How does a protein grip a surface where flat aromatic rings lie among charged side chains and exposed backbone? Rings offer area for nonpolar packing, but any polar group buried alongside them gives up its water and needs a new partner. That is the problem posed by this site on a DUF3558 domain-containing protein from Nocardia farcinica, approached here with a nanobody of 126 residues. All structures and binding effects are computed rather than measured, and may be mistaken.

Target sequence: MSMKQSWMASVAIIGMACTIASCGESEDNATVRATTTAPIPSYFDPCTDISPEFIAAHNFESPTPFGPGPAIGPTPGKGCYYVRPREYTVSIAVTGAALGSAAEWQKLTYEEIVVAGRPSEIAGPQDGRARGGGTIGNLRCLLHVQIAGGMLTFSYYDWGLTPNPPHPCEAVTTIATEVLGMLPPGS

Starting nanobody: QVQLVESGGGLVQPGGSLRLSCAASGSISSNTLRGWYRQAPGKQRELVAHISSDGDTGYADSVKGRFTISRDNAKNTVYLQMNSLKPEDTAVYYCNEVDLRLALGGNASEDEWTSWGQGTQVTVSS

Predicted starting complex, target first:
């Protein structure tokens, strides 16, 4: 009885080990995911725990916080925007949503990859085309990396103001590998 | 949601000029990129030019030196001055606005962070 229903976390059923309290009902399951959302992991804050050396090396402006609020469907997240002026913006956020749950909400198909030894999923352009299904522009790449209790997410958007920009998925994967080195042990 | 209305398209001879306008109204965000795209029959929509809220600009190689994007913040309007027009510039021209905060987080479908106008036809022929 696989409960790997699409991440909506939301989205499913079942079967049972029926507890006494729920035997009179229809066991549950379809309702559980609709009424609770996974908490935002608290052990890493993308706004305060990213090193000043990284910010300086990338010529980022001071980061701008966003959230907490809905991030993957109803599941909350929070993070910071990091701006390299006139070139690109990358948001770095933490959410309790499970890897694999975002595609339905975002109407995208993600490719499974490994980043810094972690299960991950990526969507973006691929040699002049969007990677995965759905529509994502040539300037954007989304990368979700599994961490304990959820995901660390990277949303990269090239501003289209400079000639010959790097491939956005190469750029975001490099950024993510550096940031993942800042996570605490056991994350 | 921002509403965008293009104007200024038309028929022009090769070598001529047109100025397109894109007026924005409704829920206007301060952290955006505004831009012009075009779509010729049988082709994919392509970026022509972008302008940031700070006025920084970028252009497709095919239009550099001939087209100029600009903005008038008091009127919430972005312009595309098109000079030295060629038959290959014939297309429907669309303006857009990308909300950089929505494009970078949350539910990230393109329809949720990009707004488009209805388009204006530009035809360059003798």
């Amino acid at each position: 009885m696989s409960m790997k229903q699409s991440w909506m976390a939301s989205v499913a059923i079942i079967g049972m080990a029926c507890t006494i309290a729920s035997c009179g009902e229809s066991e549950d399951n379809a309702t559980v995911r609709a009424t609770t959302t996974a908490p935002i992991p608290s052990y890493f804050d993308p706004c305060t725990d990213i090193s000043p050396e990284f910010i300086a090396a990338h010529n980022f402006e001071s980061p701008t916080p966003f959230g907490p609020g809905p991030a993957i469907g109803p599941t909350p997240g929070k993070g910071c925007y990091y701006v390299r002026p006139r070139e690109y913006t990358v948001s770095i956020a933490v959410t309790g949503a499970a890897l694999g749950s975002a595609a339905e909400w975002q109407k995208l198909t993600y490719e499974e990859i490994v980043v810094a030894g972690r299960p991950s999923e990526i969507a973006g352009p691929q040699d002049g085309r969007a990677r995965g299904g759905g529509t994502i522009g040539n300037l954007r790449c989304l990368l979700h990396v599994q961490i304990a209790g959820g995901m660390l997410t990277f949303s990269y958007y090239d501003w289209g103001l400079t000639p010959n920009p790097p491939h956005p998925c190469e750029a975001v994967t490099t950024i993510a590998t550096e940031v993942l080195g800042m996570l605490p042990p056991g994350s | 949601q921002v509403q965008l209305v293009e104007s200024g398209g038309g028929l022009v001879q090769p070598g001529g000029s047109l100025r397109l306008s894109c007026a924005a109204s409704g829920s206007i965000s301060s952290n955006t990129l505004r831009g012009w795209y075009r779509q010729a029959p049988g082709k994919q929509r392509e970026l022509v030019a972008h302008i940031s809220s700070d006025g920084d600009t970028g252009y497709a190689d095919s239009v550099k030196g001939r087209f100029t994007i600009s903005r008038d913040n008091a009127k919430n309007t972005v312009y595309l001055q098109m000079n030295s027009l060629k038959p290959e510039d014939t297309a429907v021209y669309y303006c857009n606005e990308v909300d950089l905060r929505l494009a970078l987080g949350g539910n990230a479908s393109e329809d949720e962070w990009t707004s488009w106008g209805q388009g204006t036809q530009v035809t360059v022929s003798s």

Numbering runs sequentially along each chain, not by an antibody scheme. At the start, the binder's Leu33 in CDR1 and Ser52 in CDR2 rest against target Trp159, whose backbone hydrogen-bonds to binder His50. CDR3 lies across the target's strands, with binder Leu104 against target Tyr81, Thr89, Ser155, Tyr156 and Tyr157. Each step mutates the best design so far, the incumbent, and is compared with it.

The first step combines L33M, G58R and G105V, and predicted affinity is far lower. Binder Leu33 had packed on target Trp159, while Gly58 in CDR2 only grazed target Gly160 and Leu161, and Gly105 in CDR3 grazed target Ser91. The variant has no reliable docked arrangement, so its contacts are unknown. Replacing glycines adds bulk and restricts the backbone, but no single mutation can be blamed.

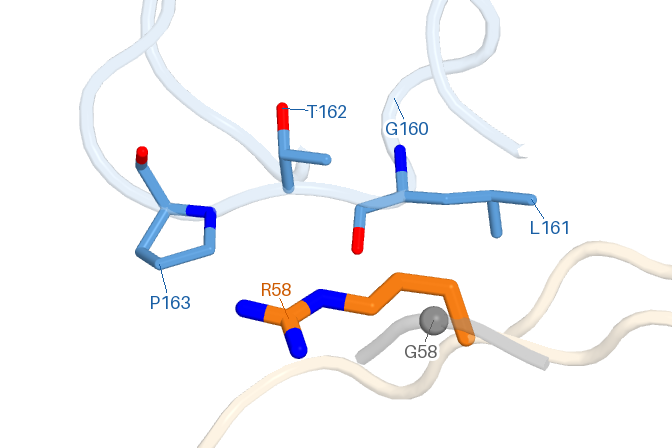
G58R near target Gly160, Leu161, Thr162 and Pro163, with the old side chain gray, the new one orange and target residues blue. These views use one predicted model apiece and draw its polar contacts as dashes; the description keeps to bonds found in a majority of the models.

Next come N31F, G105R and A108S, which together are predicted to boost binding. In CDR1, Phe31 brushes target Thr89, where the asparagine had no lasting contact. In CDR3, Arg105 hydrogen-bonds to the backbone of target Pro70, a natural use for a long donor side chain. Ser108 keeps the alanine's light touch on target Arg140 but not on Gln106. The new bond plausibly helps, though the credit is shared, and all three mutations enter the incumbent.

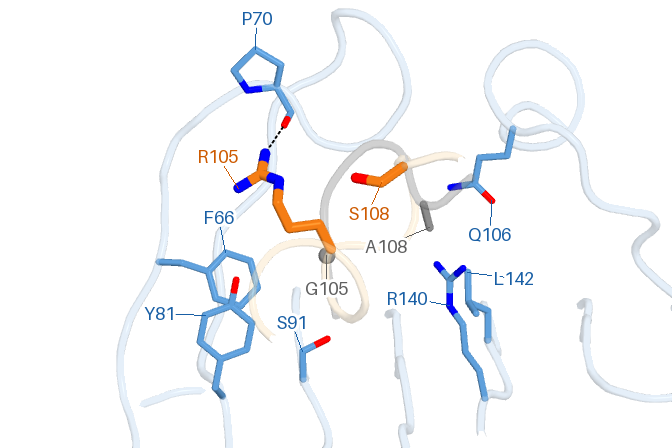
G105R and A108S among target Phe66, Pro70, Tyr81, Gln106 and Arg140.

L33R alone yields a much poorer predicted binder. The incumbent's Leu33 packs on target Tyr157 and Trp159, whereas the arginine variant cannot be placed with confidence. Arginine can stack on rings, but this spot probably suits a compact nonpolar group better than a long charged one.

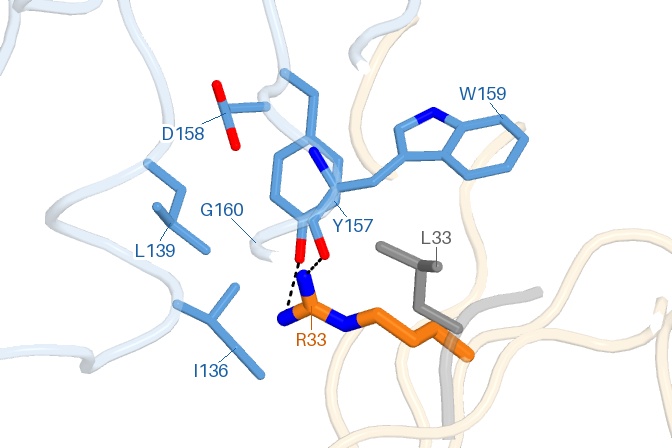
L33R beside target Tyr157, Asp158 and Trp159.

With F31Y, D56Q and E110R, the design comes out behind in the prediction. Binder Tyr31 now packs on target Tyr81, and Gln56 in CDR2 hydrogen-bonds to target Glu61, where the aspartate had no stable partner. However, Arg110 in CDR3 only skims target Ile136 and Gly137, where the glutamate packed on Ile136, and binder Ser52 leaves target Trp159. The losses may outweigh the gains.

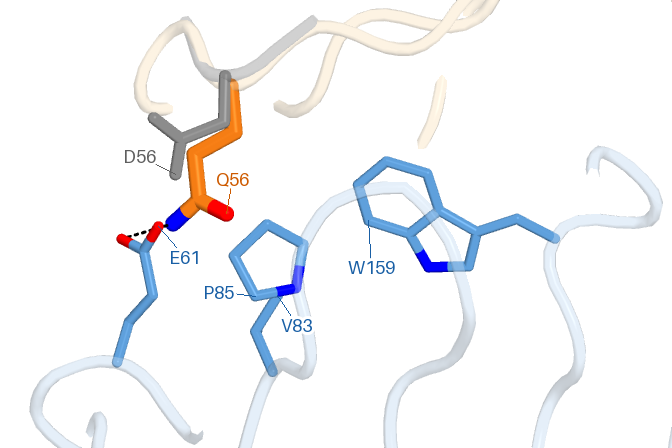
D56Q near target Glu61, Val83 and Trp159, with the old binder laid onto the new pose.

Predicted affinity is lower for T57I with N107F. Ile57 in CDR2 gains only a faint contact with target Arg86. In CDR3, Asn107 lightly touched target Trp105 and Gln106, and the phenylalanine touches only the latter. Neither nonpolar side chain finds real packing, which may leave them unfavorably exposed.

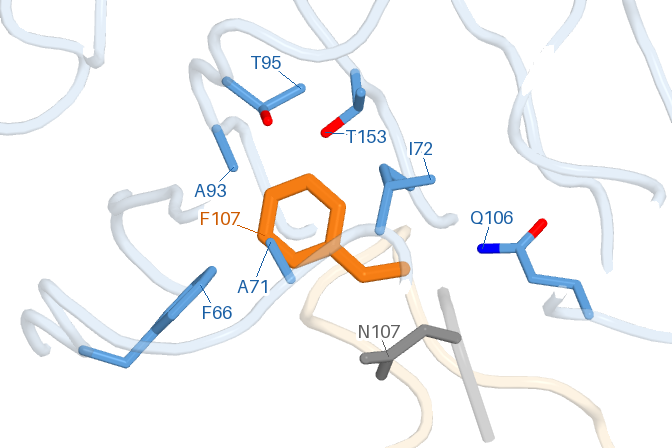
N107F near target Phe66, Ala71, Ile72 and Gln106.

The pair L33W and L100M is predicted to diminish binding sharply. Both binder leucines had packed on target Tyr157, Leu33 also on Trp159, and no dependable model of the new complex emerges. Tryptophan may be too large and methionine too flexible, but their effects cannot be separated.

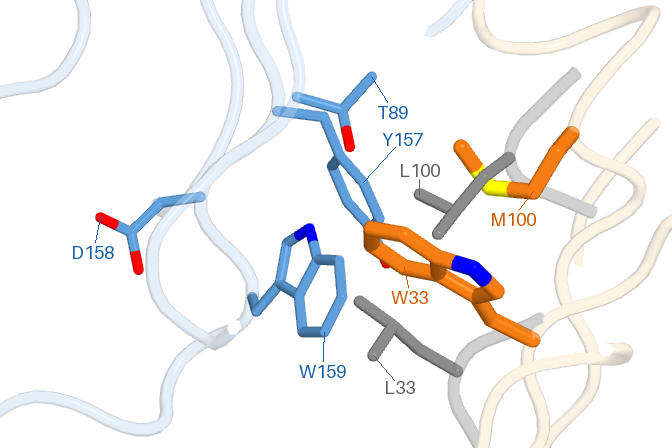
L33W and L100M beside target Thr89, Tyr157 and Trp159.

L33T with A103E falls far behind in the prediction. Binder Ala103 in CDR3 had packed on target Tyr157 and hydrogen-bonded through its backbone to target Arg140. The variant's placement is uncertain. Threonine may be too short to replace leucine against the rings, and glutamate may bury a charge where a methyl group sufficed.

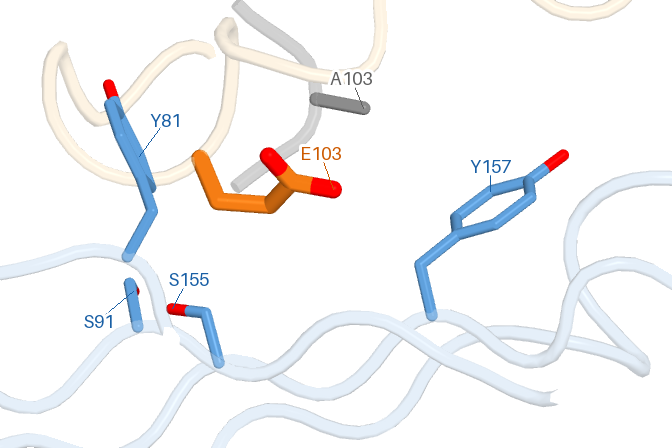
A103E near target Tyr81, Ser155 and Tyr157, with the variant laid onto the earlier design's pose.

Combining F31M, N96G and A103P gives a far poorer predicted binder, with no trustworthy pose. Binder Phe31 and Asn96, at the base of CDR3, had only marginal contacts with target Thr89 and Ile136, respectively. Proline constrains the backbone and glycine loosens it, so either could disturb the loop that presents Ala103 to target Arg140 and Tyr157.

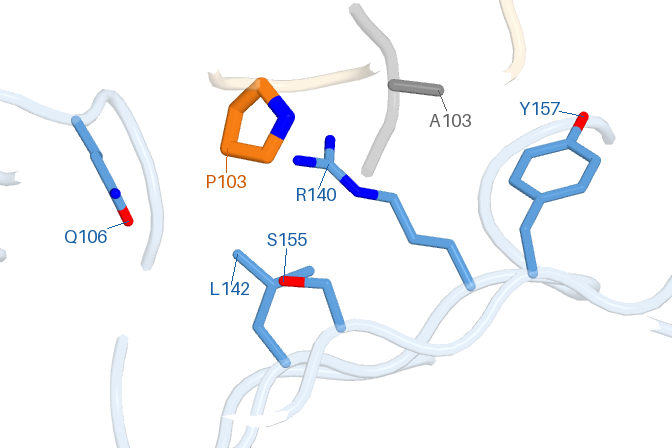
A103P near target Arg140, Ser155 and Tyr157, with the variant laid onto the earlier design's pose.

For L104M with T114V, predicted affinity is lower. Binder Met104 keeps the leucine's packing on target Tyr81 and Thr89 but loses Ser155 and Tyr156, and its backbone hydrogen bond moves from target Ser155 to Ser91. Binder Ala103 also loses target Tyr157, and Arg105 its bond to Pro70. Val114 in CDR3 packs more firmly on target Ile136, and binder Asp56 gains a salt bridge to target Arg86, but these apparently fail to offset a less well seated loop.

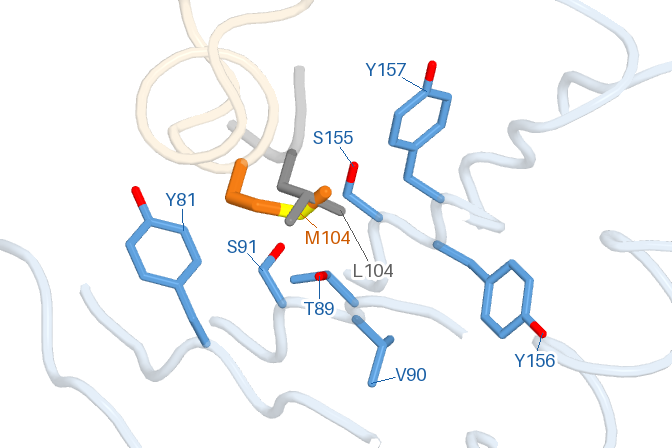
L104M among target Tyr81, Thr89, Ser91, Ser155 and Tyr156.

G58F and L104K together are predicted to diminish binding greatly. No convincing complex is found. Lysine would put a charge into the tyrosine-lined spot that binder Leu104 fills, while phenylalanine adds a ring where Gly58 just reached target Leu161. Either could be responsible.

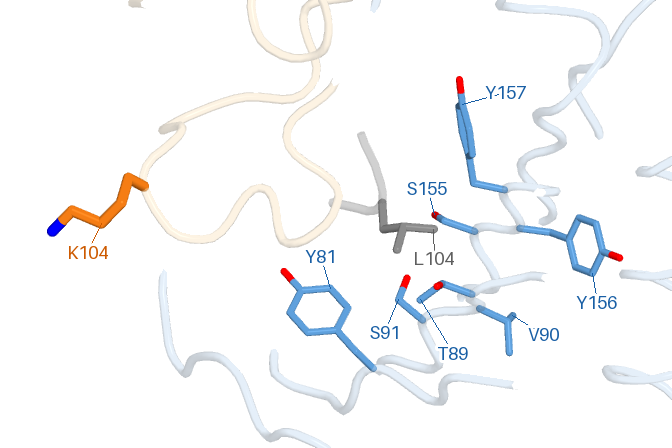
L104K among target Tyr81, Thr89 and Tyr157, with the variant laid onto the earlier design's pose.

The single mutation D56K comes out behind in the prediction. The incumbent's aspartate has no persistent contact, whereas the lysine packs on target Arg86 and brings positive charges together. Repulsion is a reasonable explanation.

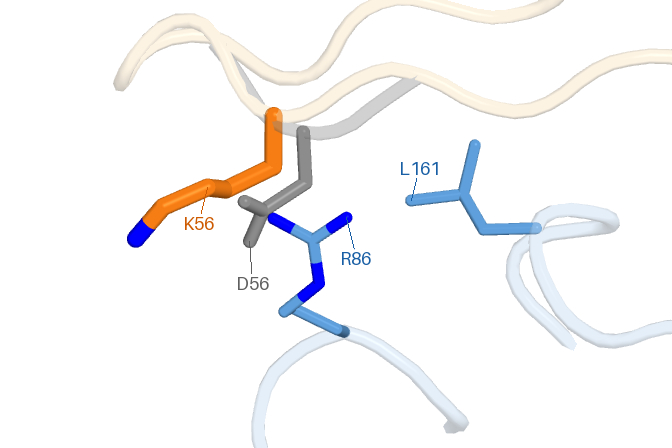
D56K beside target Arg86 and Leu161.

G58W by itself leaves predicted affinity much lower. The tryptophan packs on target Leu161, which the glycine hardly reached, and binder Arg45 gains a backbone-to-backbone hydrogen bond with target Gly133. Yet binder Ser52 loses target Trp159. Bulk here may prop CDR2 away from that ring, which would also fit the arginine and phenylalanine variants.

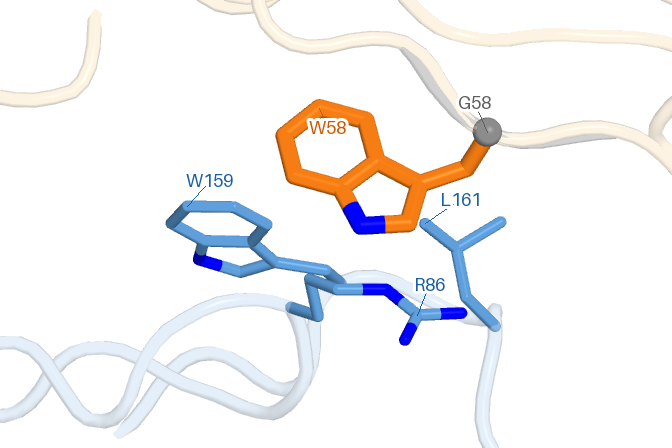
G58W near target Arg86, Trp159 and Leu161, with the old binder laid onto the new pose.

S52E with L104F makes a much poorer predicted binder, whose position on the target is unresolved. Glutamate replaces the small binder serine against target Trp159, and a rigid ring replaces the leucine among target Tyr81, Thr89, Ser155 and Tyr156. Both could crowd close contacts.

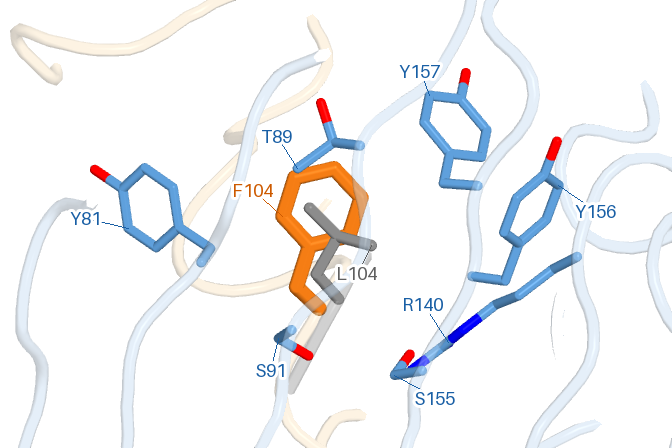
L104F among target Tyr81, Thr89, Ser155 and Tyr157.

T114G is predicted to boost binding and joins the incumbent. Threonine and glycine alike make only glancing contact with target Ile136, so the contacts do not explain the gain. Glycine may let the end of CDR3 settle more comfortably.

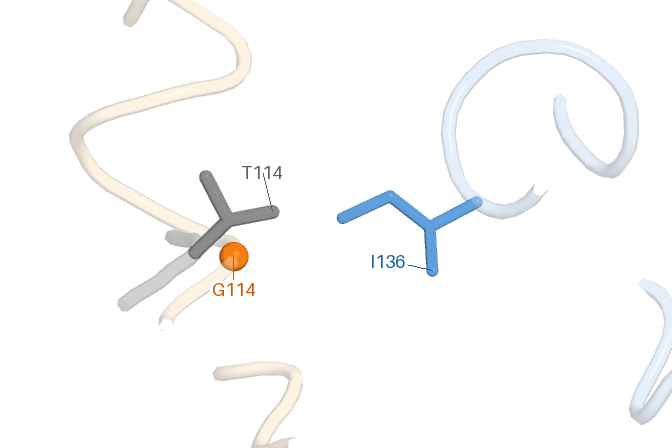
T114G beside target Ile136.

After D56N, predicted affinity is far lower. In this incumbent, Asp56 packs on target Trp159 and sits near the like-charged target Glu61. Asparagine removes that repulsion and packs on target Arg86, but the whole binder shifts. Binder Leu100 gains target Trp159 and Arg101 a backbone bond to target Tyr81, while framework Leu47 loses target Gly160 and Leu161, and Ser52 loses Trp159. As with the glutamine and lysine variants, removing the negative charge may weaken an attraction to Arg86 that helps position CDR2.

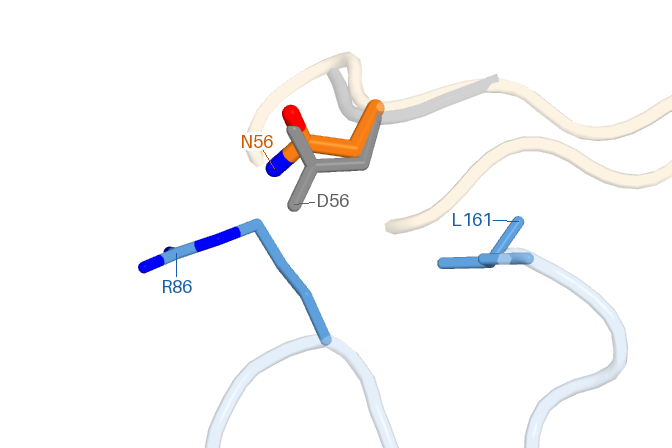
D56N near target Arg86 and Leu161, with the old binder laid onto the new pose.

I28T with S109T comes out ahead in the prediction, and both are kept. Position 28 in CDR1 has no sustained target contact either way, while Thr109 in CDR3 newly grazes target Lys107. Binder Leu104 gains a backbone hydrogen bond to target Ser91, and Ala103 stops packing on target Tyr157. These small rearrangements do not clearly explain the result.

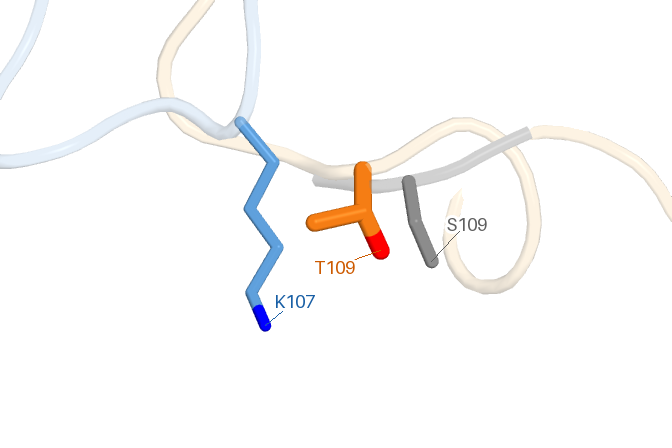
S109T beside target Lys107.

This is the best design overall, a far better predicted binder than the start, with a confidently modelled interface. It carries I28T, N31F, G105R, A108S, S109T and T114G.

Final nanobody: QVQLVESGGGLVQPGGSLRLSCAASGSTSSFTLRGWYRQAPGKQRELVAHISSDGDTGYADSVKGRFTISRDNAKNTVYLQMNSLKPEDTAVYYCNEVDLRLALRGNSTEDEWGSWGQGTQVTVSS

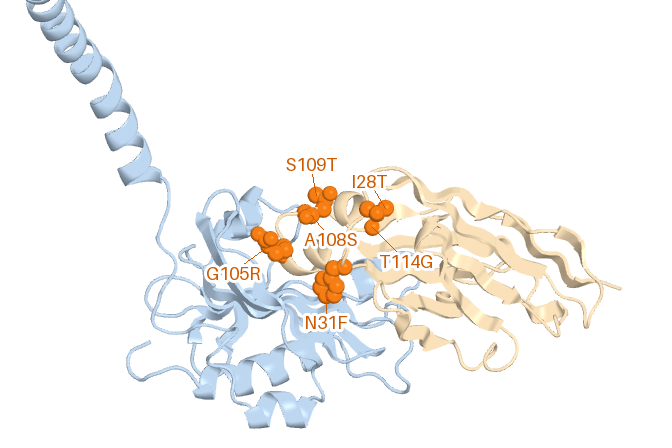
The whole final complex, with the target pale blue, the binder pale orange and side chains that differ from the start as orange spheres.

The predictions favor a binder that covers the target's aromatic rings closely. Binder Leu33, His50 and Ser52 meet target Trp159, and Val98, Leu100 and Trp113 meet target Tyr157. Leucine is the preferred residue tried at 104, packing among the tyrosines while its backbone bonds to target Ser91 and Ser155, although its replacements always came with other mutations. Beside it, a small Ala103 bonds through its backbone to target Arg140.

Around this core, the final model has binder Phe31 on target Tyr81, Val83 and Thr89, and Tyr37, Trp113 and Trp116 on target Ile136. Polar side chains reach exposed target backbone: Arg105 at Pro70, Asn107 at Ala71 and Gly73, and Glu110 at Gly137. Aspartate is favored at 56, where it forms a salt bridge with target Arg86 despite nearby Glu61, and glycine at 58 and 114. The predictions argue against charge at 33, bulk at 58, a neutral or positive residue at 56, and new contacts bought by pulling Ser52 off the target's Trp159.